Side-chain swaps in a nanobody designed against a bleomycin resistance protein

The starting design is a nanobody that lays its long CDR3 loop across the bleomycin resistance protein from Flavobacterium. All structures and binding effects described here are computed, not measured.

Target: MITAVISKLPMRNRQVTLDFYTQLLGFRELGNAFYPYYLMLERDSHELHFFLHETLNPKENDGQLYLRTTAIDALYNEYLSKNTPIHPNGVLETKAWGQREFSLLDPDHNLLTFGQAI

Starting design: QVQLVESGGGSVQAGGSLRLSCAASGNIFSRYQMGWFRQGPGKEREGVASIDRFDDGTYYTDSVKGRFTISQDNAKNTIYLQMNSLKPEDTAMYFCAGAKFVFGGLIIESDVAYWGRGTQVTVSS

Predicted structure:
């Protein structure tokens, strides 16, 4: 029995990633031990982890997640209220394939797409 | 090595047509959203046309809609820009571009990972 699947994404700077996800995306840091090369975050009982890759070229970063939500309009409004940088081509929109979606890039150009089935 | 190679530029009279081509490395062509930018004399570089790999959706800047057509040949890893009814204001260096993520819409310059060298288009009155 698998009980969870946890994504691991690259980051160039631990503090920059921590600040972005906690201040703008509503995540919190997990764990009580200091790990300078690793970061564990949680939101809504779902974990997201990061490993340090200081020499990453963001323009070549393939990191992507699709995050499902039951309340996409509320989530979008939360992010707008925090001045979270939504991608100009990723504004909230209902797609022809029945998903209401928006997208953003984190500081390392990991792509986060948030979606709700309509 | 990632390479984008444009061809098909040249000089033409106003009202004429040109077809630009951009050949891409196969591993780039399959993974990147492709499009065209241009830079006119004394102007900033601007997006012209982009093509979506998922459903062949095409996007254009307003000044070229109805006159320019972007297309692709997947077997040749090549995109094209058919430019009809050319105007002197279309005079520019035209660049092929590949952007990492596929969104709907024109590619924005900050998303571009790979640029071609450019090909000159000159439209005389």
């Amino acid at each position: 029995m698998i009980t969870a699947v946890i994504s691991k994404l690259p980051m160039r700077n631990r503090q920059v990633t921590l600040d972005f996800y906690t201040q703008l995306l509503g995540f919190r840091e997990l764990g009580n031990a200091f790990y300078p090369y690793y970061l564990m975050l949680e939101r809504d009982s779902h974990e997201l982890h990061f490993f340090l890759h200081e020499t990453l070229n963001p323009k070549e970063n393939d990191g992507q997640l699709y995050l499902r939500t039951t309340a996409i309009d509320a989530l979008y409004n939360e992010y707008l209220s925090k001045n979270t940088p939504i991608h100009p081509n990723g504004v909230l929109e209902t797609k022809a394939w029945g998903q209401r979606e928006f997208s953003l890039l984190d500081p390392d150009h990991n792509l986060l797409t948030f979606g709700q089935a309509i | 090595q990632v390479q984008l190679v444009e061809s098909g530029g040249g000089s033409v009279q106003a009202g004429g047509s040109l077809r630009l081509s951009c050949a891409a490395s196969g591993n780039i062509f399959s993974r990147y959203q492709m499009g065209w930018f241009r830079q006119g004399p004394g102007k900033e570089r601007e997006g012209v046309a982009s093509i979506d790999r998922f459903d062949d959706g095409t996007y254009y800047t307003d000044s070229v809609k109805g006159r320019f057509t972007i297309s692709q040949d997947n077997a040749k890893n090549t995109i094209y820009l058919q430019m009809n009814s050319l105007k002197p204001e279309d005079t520019a260096m035209y660049f092929c571009a590949g952007a990492k993520f596929v969104f709907g819409g024109l590619i924005i310059e900050s998303d571009v990972a790979y640029w071609g060298r450019g090909t000159q288009v000159t439209v005389s009155s």

Residues are numbered sequentially along each chain, not by an antibody scheme. On one side, the binder's R31 and K100 form salt bridges with the target's D62, while Y114 hydrogen-bonds to its E60. On the other, the binder's F101, F103 and I108 rest on a surface made of target H87, P88, N89, L105, H109 and L111. Each mutant is built from, and compared with, the reference, meaning the best design so far. Swaps are always in the binder.

The binder is first altered by F103Y, G104F, S110L and V112T. F103 lies against target H87, N89 and L111, G104 grazes target N89, and the other two brush target K59. The predicted grip is thereby loosened. No reliable pose emerges, and blame cannot be assigned to any single swap.

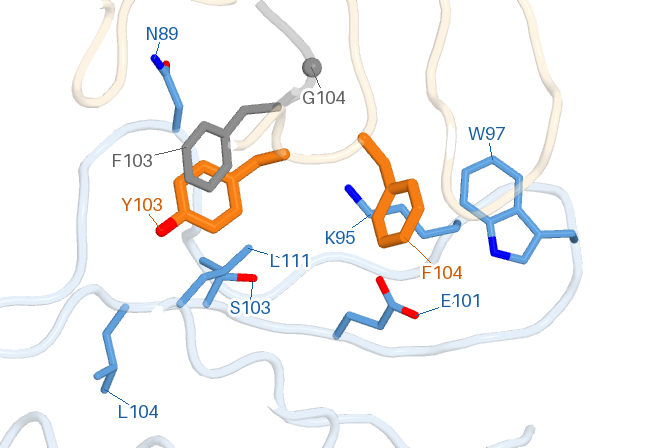
F103Y and G104F near target N89, W97 and L111, with old side chains gray, new ones orange and target residues blue. Only one of the repeated predictions is pictured each time, with dashes for its possible hydrogen bonds; the text goes by what most predictions agree on, which may be fewer bonds.

L106D changes a residue whose backbone hydrogen-bonds to target N89. Its predicted effect on binding is detrimental. The mutant's placement is uncertain. Aspartate has the same backbone groups to offer, so the loss may reflect a change in loop shape or an unwelcome charge.

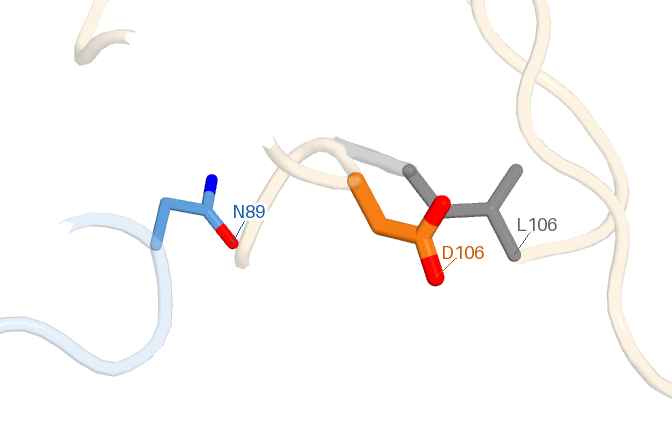
L106D beside target N89.

The next mutant combines F101Y, F103Y, L106R and V112F. F101 covers target L105, H109 and L111, and the other positions meet the target around H87, N89 and K59. If these swaps are introduced, binding is expected to weaken. With no dependable pose, the contacts cannot say why.

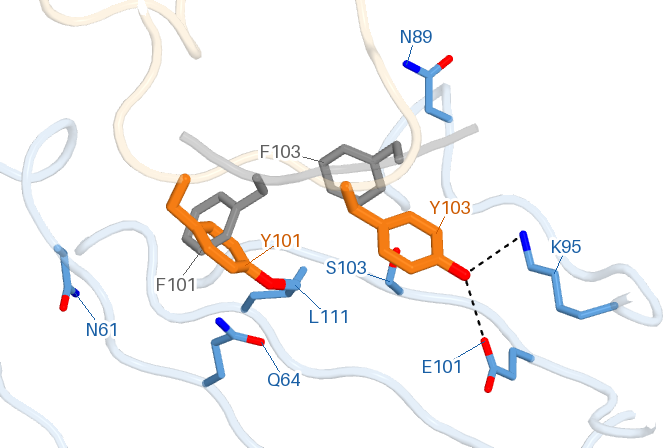
F101Y and F103Y near target N61, Q64, N89 and L111.

The binder is now changed by F103Y alone, adding a hydroxyl to the ring on target H87, N89 and L111. What follows for predicted binding is little net effect, though the pose is doubtful. This suggests that the tyrosine by itself does not account for the earlier losses. The starting design remains the reference.

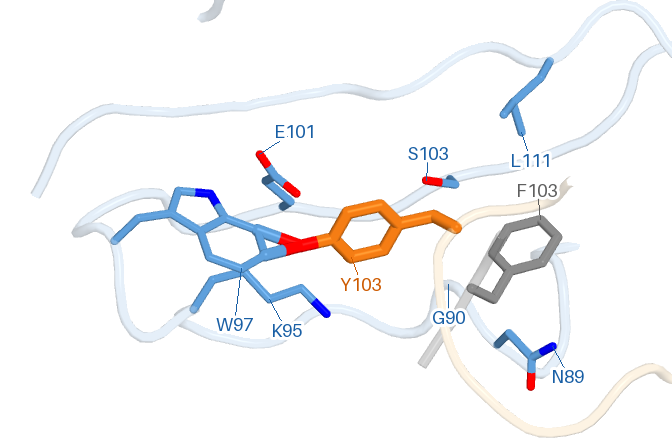
F103Y near target N89, S103 and L111.

F101K puts a flexible, charged chain in place of the ring on target L105, H109 and L111. What it does to modelled binding is strengthen it, and this mutant becomes the reference. The lysine still leans on target L105 and now hydrogen-bonds to the backbone of target N61. Elsewhere, binder Y32 and K100 gain contact with target E60, and binder F103 with target L105. Lysine probably suits this boundary because its carbons can cover a greasy patch while its amine reaches a backbone oxygen.

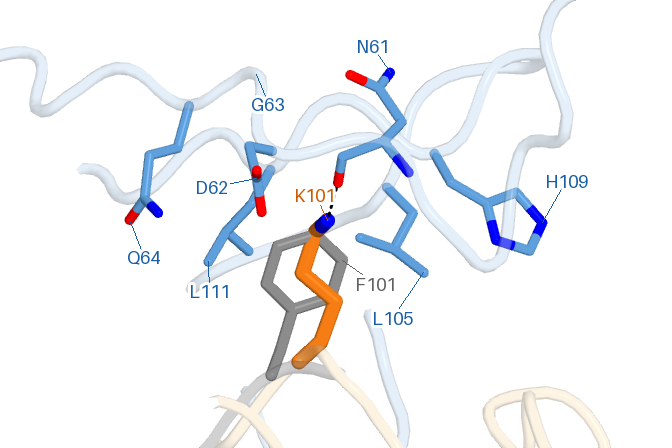
F101K among target N61, L105, H109 and L111.

The binder is then altered by K100R, V102N, S110E and Y114K. K100 now pairs with target E60 and D62, Y114 hydrogen-bonds to target E60, S110 skims target K59 and H109, and V102 has no steady partner. The computed grip is tightened, and all four swaps carry forward. R100 keeps the salt bridges and K114 forms another with target E60, although binder V112 loses a backbone hydrogen bond to target K59. Extra positive charge beside an acidic patch is a plausible reason, but no swap is tested alone.

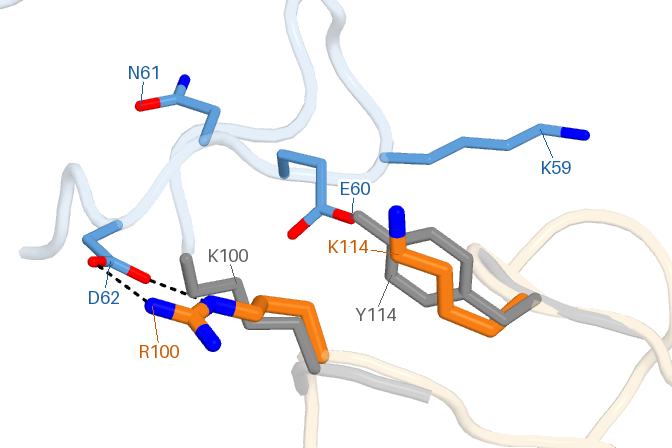
K100R and Y114K beside target K59, E60 and D62.

Next come Y32R, F103G, G105F and L106Y. Y32, in CDR1, hydrogen-bonds to target E60, F103 spans target H87, N89, L105 and L111, and the other two adjoin target N89. The predicted effect is strongly detrimental, and no trustworthy pose is found. Stripping a packed side chain while adding bulk nearby may upset the loop's fit.

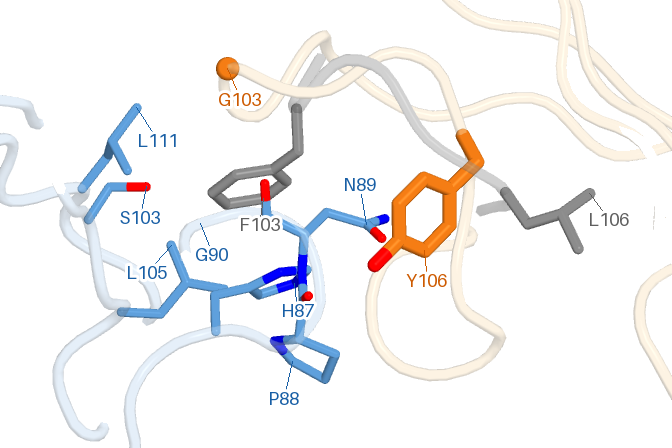
F103G and L106Y laid onto the reference's pose, near target H87, N89 and L111.

G105S gives a small polar side chain to a position that only grazes target N89. If it is introduced, binding is expected to stay about the same, so it is not kept. The serine hydrogen-bonds to target N89, but binder F103 loses touch with target L105. The gain and loss may cancel.

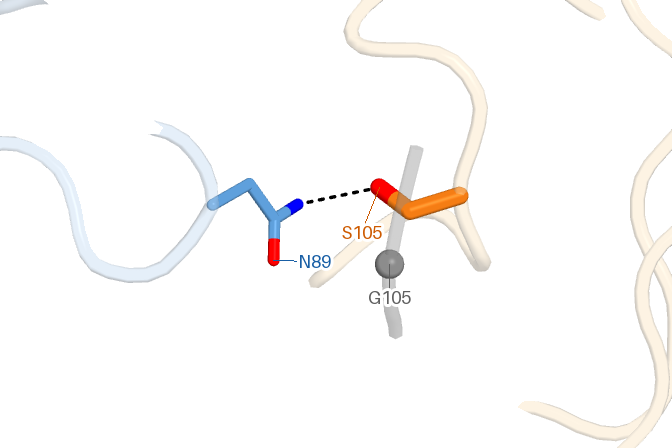
G105S beside target N89.

The binder is changed by F103W, G105D, E110R and K114L. The first two sit by target N89, E110 skims target K59 and H109, and K114 pairs with target E60. What follows is predicted impairment. The tryptophan extends to target S103, D105 rests on target N89 and R110 on target P88, but L114 scarcely reaches target E60. The added packing may not repay the lost salt bridge.

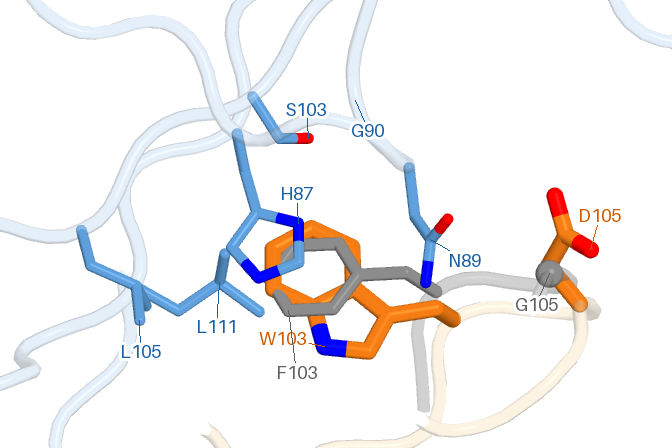
F103W and G105D near target H87, N89, S103 and L111.

K101L, L106F, I108F and A113V all add hydrophobic character. K101 bonds to the target backbone at N61 and H109, L106 bonds to target N89, I108 lies on target H87 and P88, and A113 on target K59. What these swaps do to computed binding is weaken it greatly. The pose is unresolved, but leucine cannot make lysine's side-chain hydrogen bonds, which may contribute.

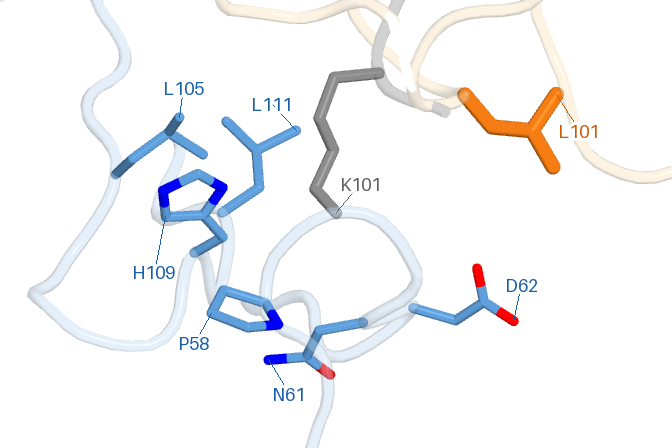
K101L among target P58, N61, L105 and H109.

The binder is altered by F103L, replacing the ring on target H87, N89, L105 and L111. Its predicted grip is tightened, giving a new reference. Leucine touches only target H87 and L111, while the backbone of neighboring binder G104 gains a hydrogen bond to target N89. The smaller side chain may let the loop settle closer while still covering the hydrophobic spot.

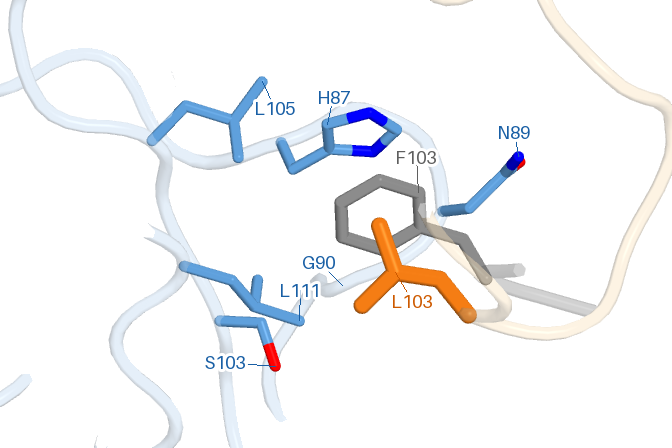
F103L near target H87, N89 and L111.

Q33A, A99R, G104S and I108L follow. Q33 and A99 have no steady target contact, G104 holds that backbone bond to target N89, and I108 rests on target H87 and P88. The modelled effect is favorable, and all four are kept. S104 and L108 preserve the old contacts, A33 stays clear, R99 brushes target N89, and binder N102 gains a hydrogen bond to target Q64. The benefit may be indirect, through loop shape.

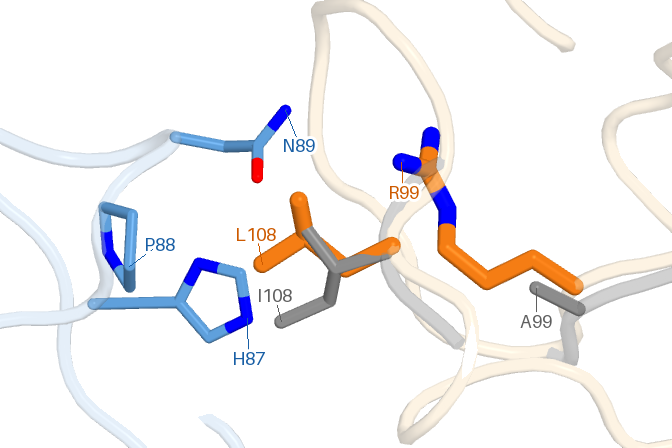
I108L and A99R near target H87, P88 and N89.

Another mutant carries Y32F, L108A, D111F and A113K. Y32 and D111 hydrogen-bond to target E60 and H87 respectively, L108 covers target H87 and P88, and A113 meets target K59. With these swaps, binding is expected to weaken sharply. No pose is convincing. Possible causes include the loss of hydrogen-bonding groups, reduced packing and a lysine placed beside a lysine.

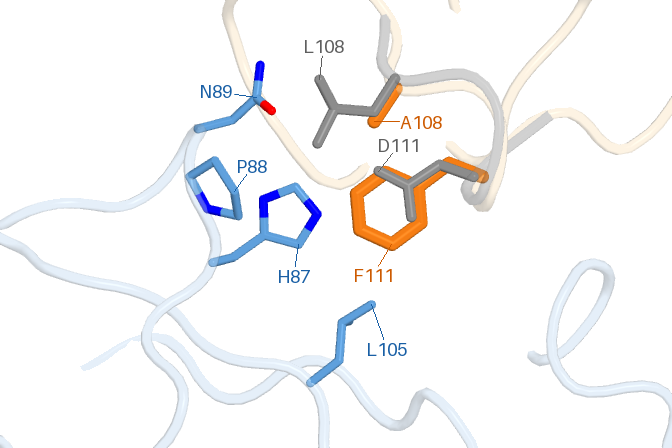
D111F and L108A laid onto the reference's pose, near target H87 and P88.

The binder is changed by R100S, K101R, L108I and K114Y. R100 pairs with target E60 and D62, K114 with target E60, K101 bonds to the target backbone at P58 and N61, and L108 covers target H87 and P88. What follows is severe predicted impairment. I108 packs as before, but S100 and Y114 offer hydrogen bonds to target K59 and E60 in place of salt bridges. R101 bonds to target P58 and H109 but misses N61, and binder Y32 and N102 lose their hydrogen bonds. Withdrawing charge from the acidic patch is a likely contributor.

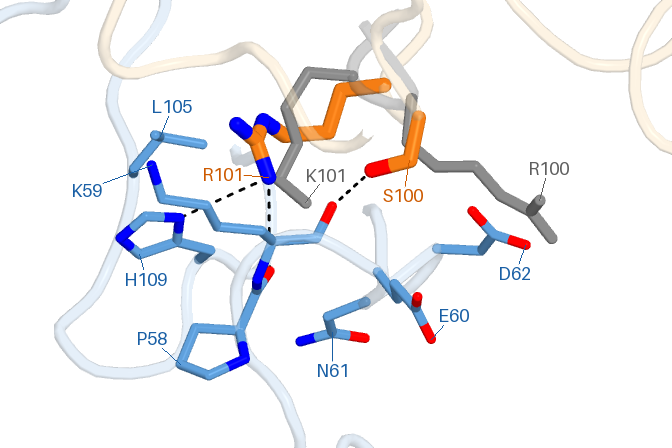
K101R and R100S near target P58, E60, N61 and D62.

K101H, S104R, L106E and A113L replace the lysine reaching target P58 and N61, the residues whose backbones hold target N89, and the alanine on target K59. What they do to modelled binding is weaken it greatly. The pose is too uncertain to explain this, though histidine may lack lysine's reach.

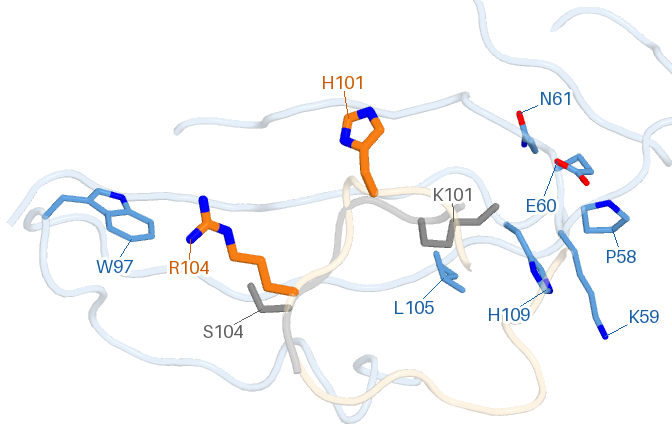
K101H and S104R laid onto the reference's pose, near target P58, N61, W97 and H109.

The binder is altered by R31G, L103F, A113F and K114R. R31 now only grazes target D62, L103 sits on target H87 and L111, A113 on target K59, and K114 pairs with target E60. The predicted grip is much loosened. Both phenylalanines touch more of the target, and binder R100 adds contacts with target E60 and D62. However, G31 and R114 have no steady partner, and binder Y32 and N102 lose their hydrogen bonds. The added bulk may displace these polar contacts, so keeping a positive charge is apparently not enough.

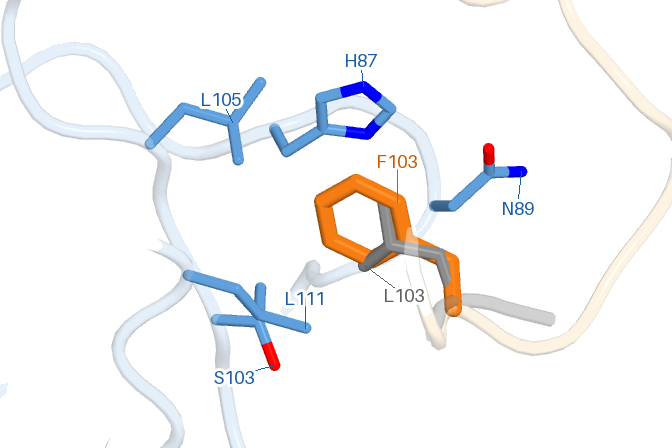
L103F near target H87, N89, L105 and L111.

The best design overall is the reference carrying F101K, K100R, V102N, S110E, Y114K, F103L, Q33A, A99R, G104S and I108L. It is predicted to bind far better than the start, with a confidently modelled interface.

Final design: QVQLVESGGGSVQAGGSLRLSCAASGNIFSRYAMGWFRQGPGKEREGVASIDRFDDGTYYTDSVKGRFTISQDNAKNTIYLQMNSLKPEDTAMYFCAGRRKNLSGLILEEDVAKWGRGTQVTVSS

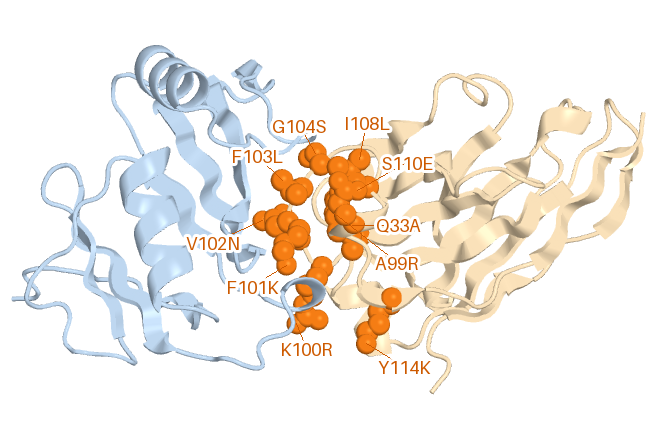
The final complex, with the target pale blue, the binder pale orange and side chains that differ from the start as orange spheres.

The predictions favor a binder that meets the target's acidic E60 and D62 with positive charge, here R100 and K114, supported by the hydroxyl of Y32. They favor lysine at binder position 101, lying across target L105 and H109 to reach the backbone at P58 and N61. Around target H87, P88 and L111, they favor moderate hydrophobic side chains, here L103 and L108. The binder's backbone at 104 and 106 holds target N89, its N102 and D111 bond to target Q64 and H87, and its small A113 fits against target K59.

The predictions disfavor aspartate at binder position 106. They also disfavor mutants that drop the salt bridges or put bulk at 113, although that evidence comes only from combined swaps. On this target, a larger contact patch does not reliably improve predicted binding, and the favored side chains leave the loop's polar contacts in place.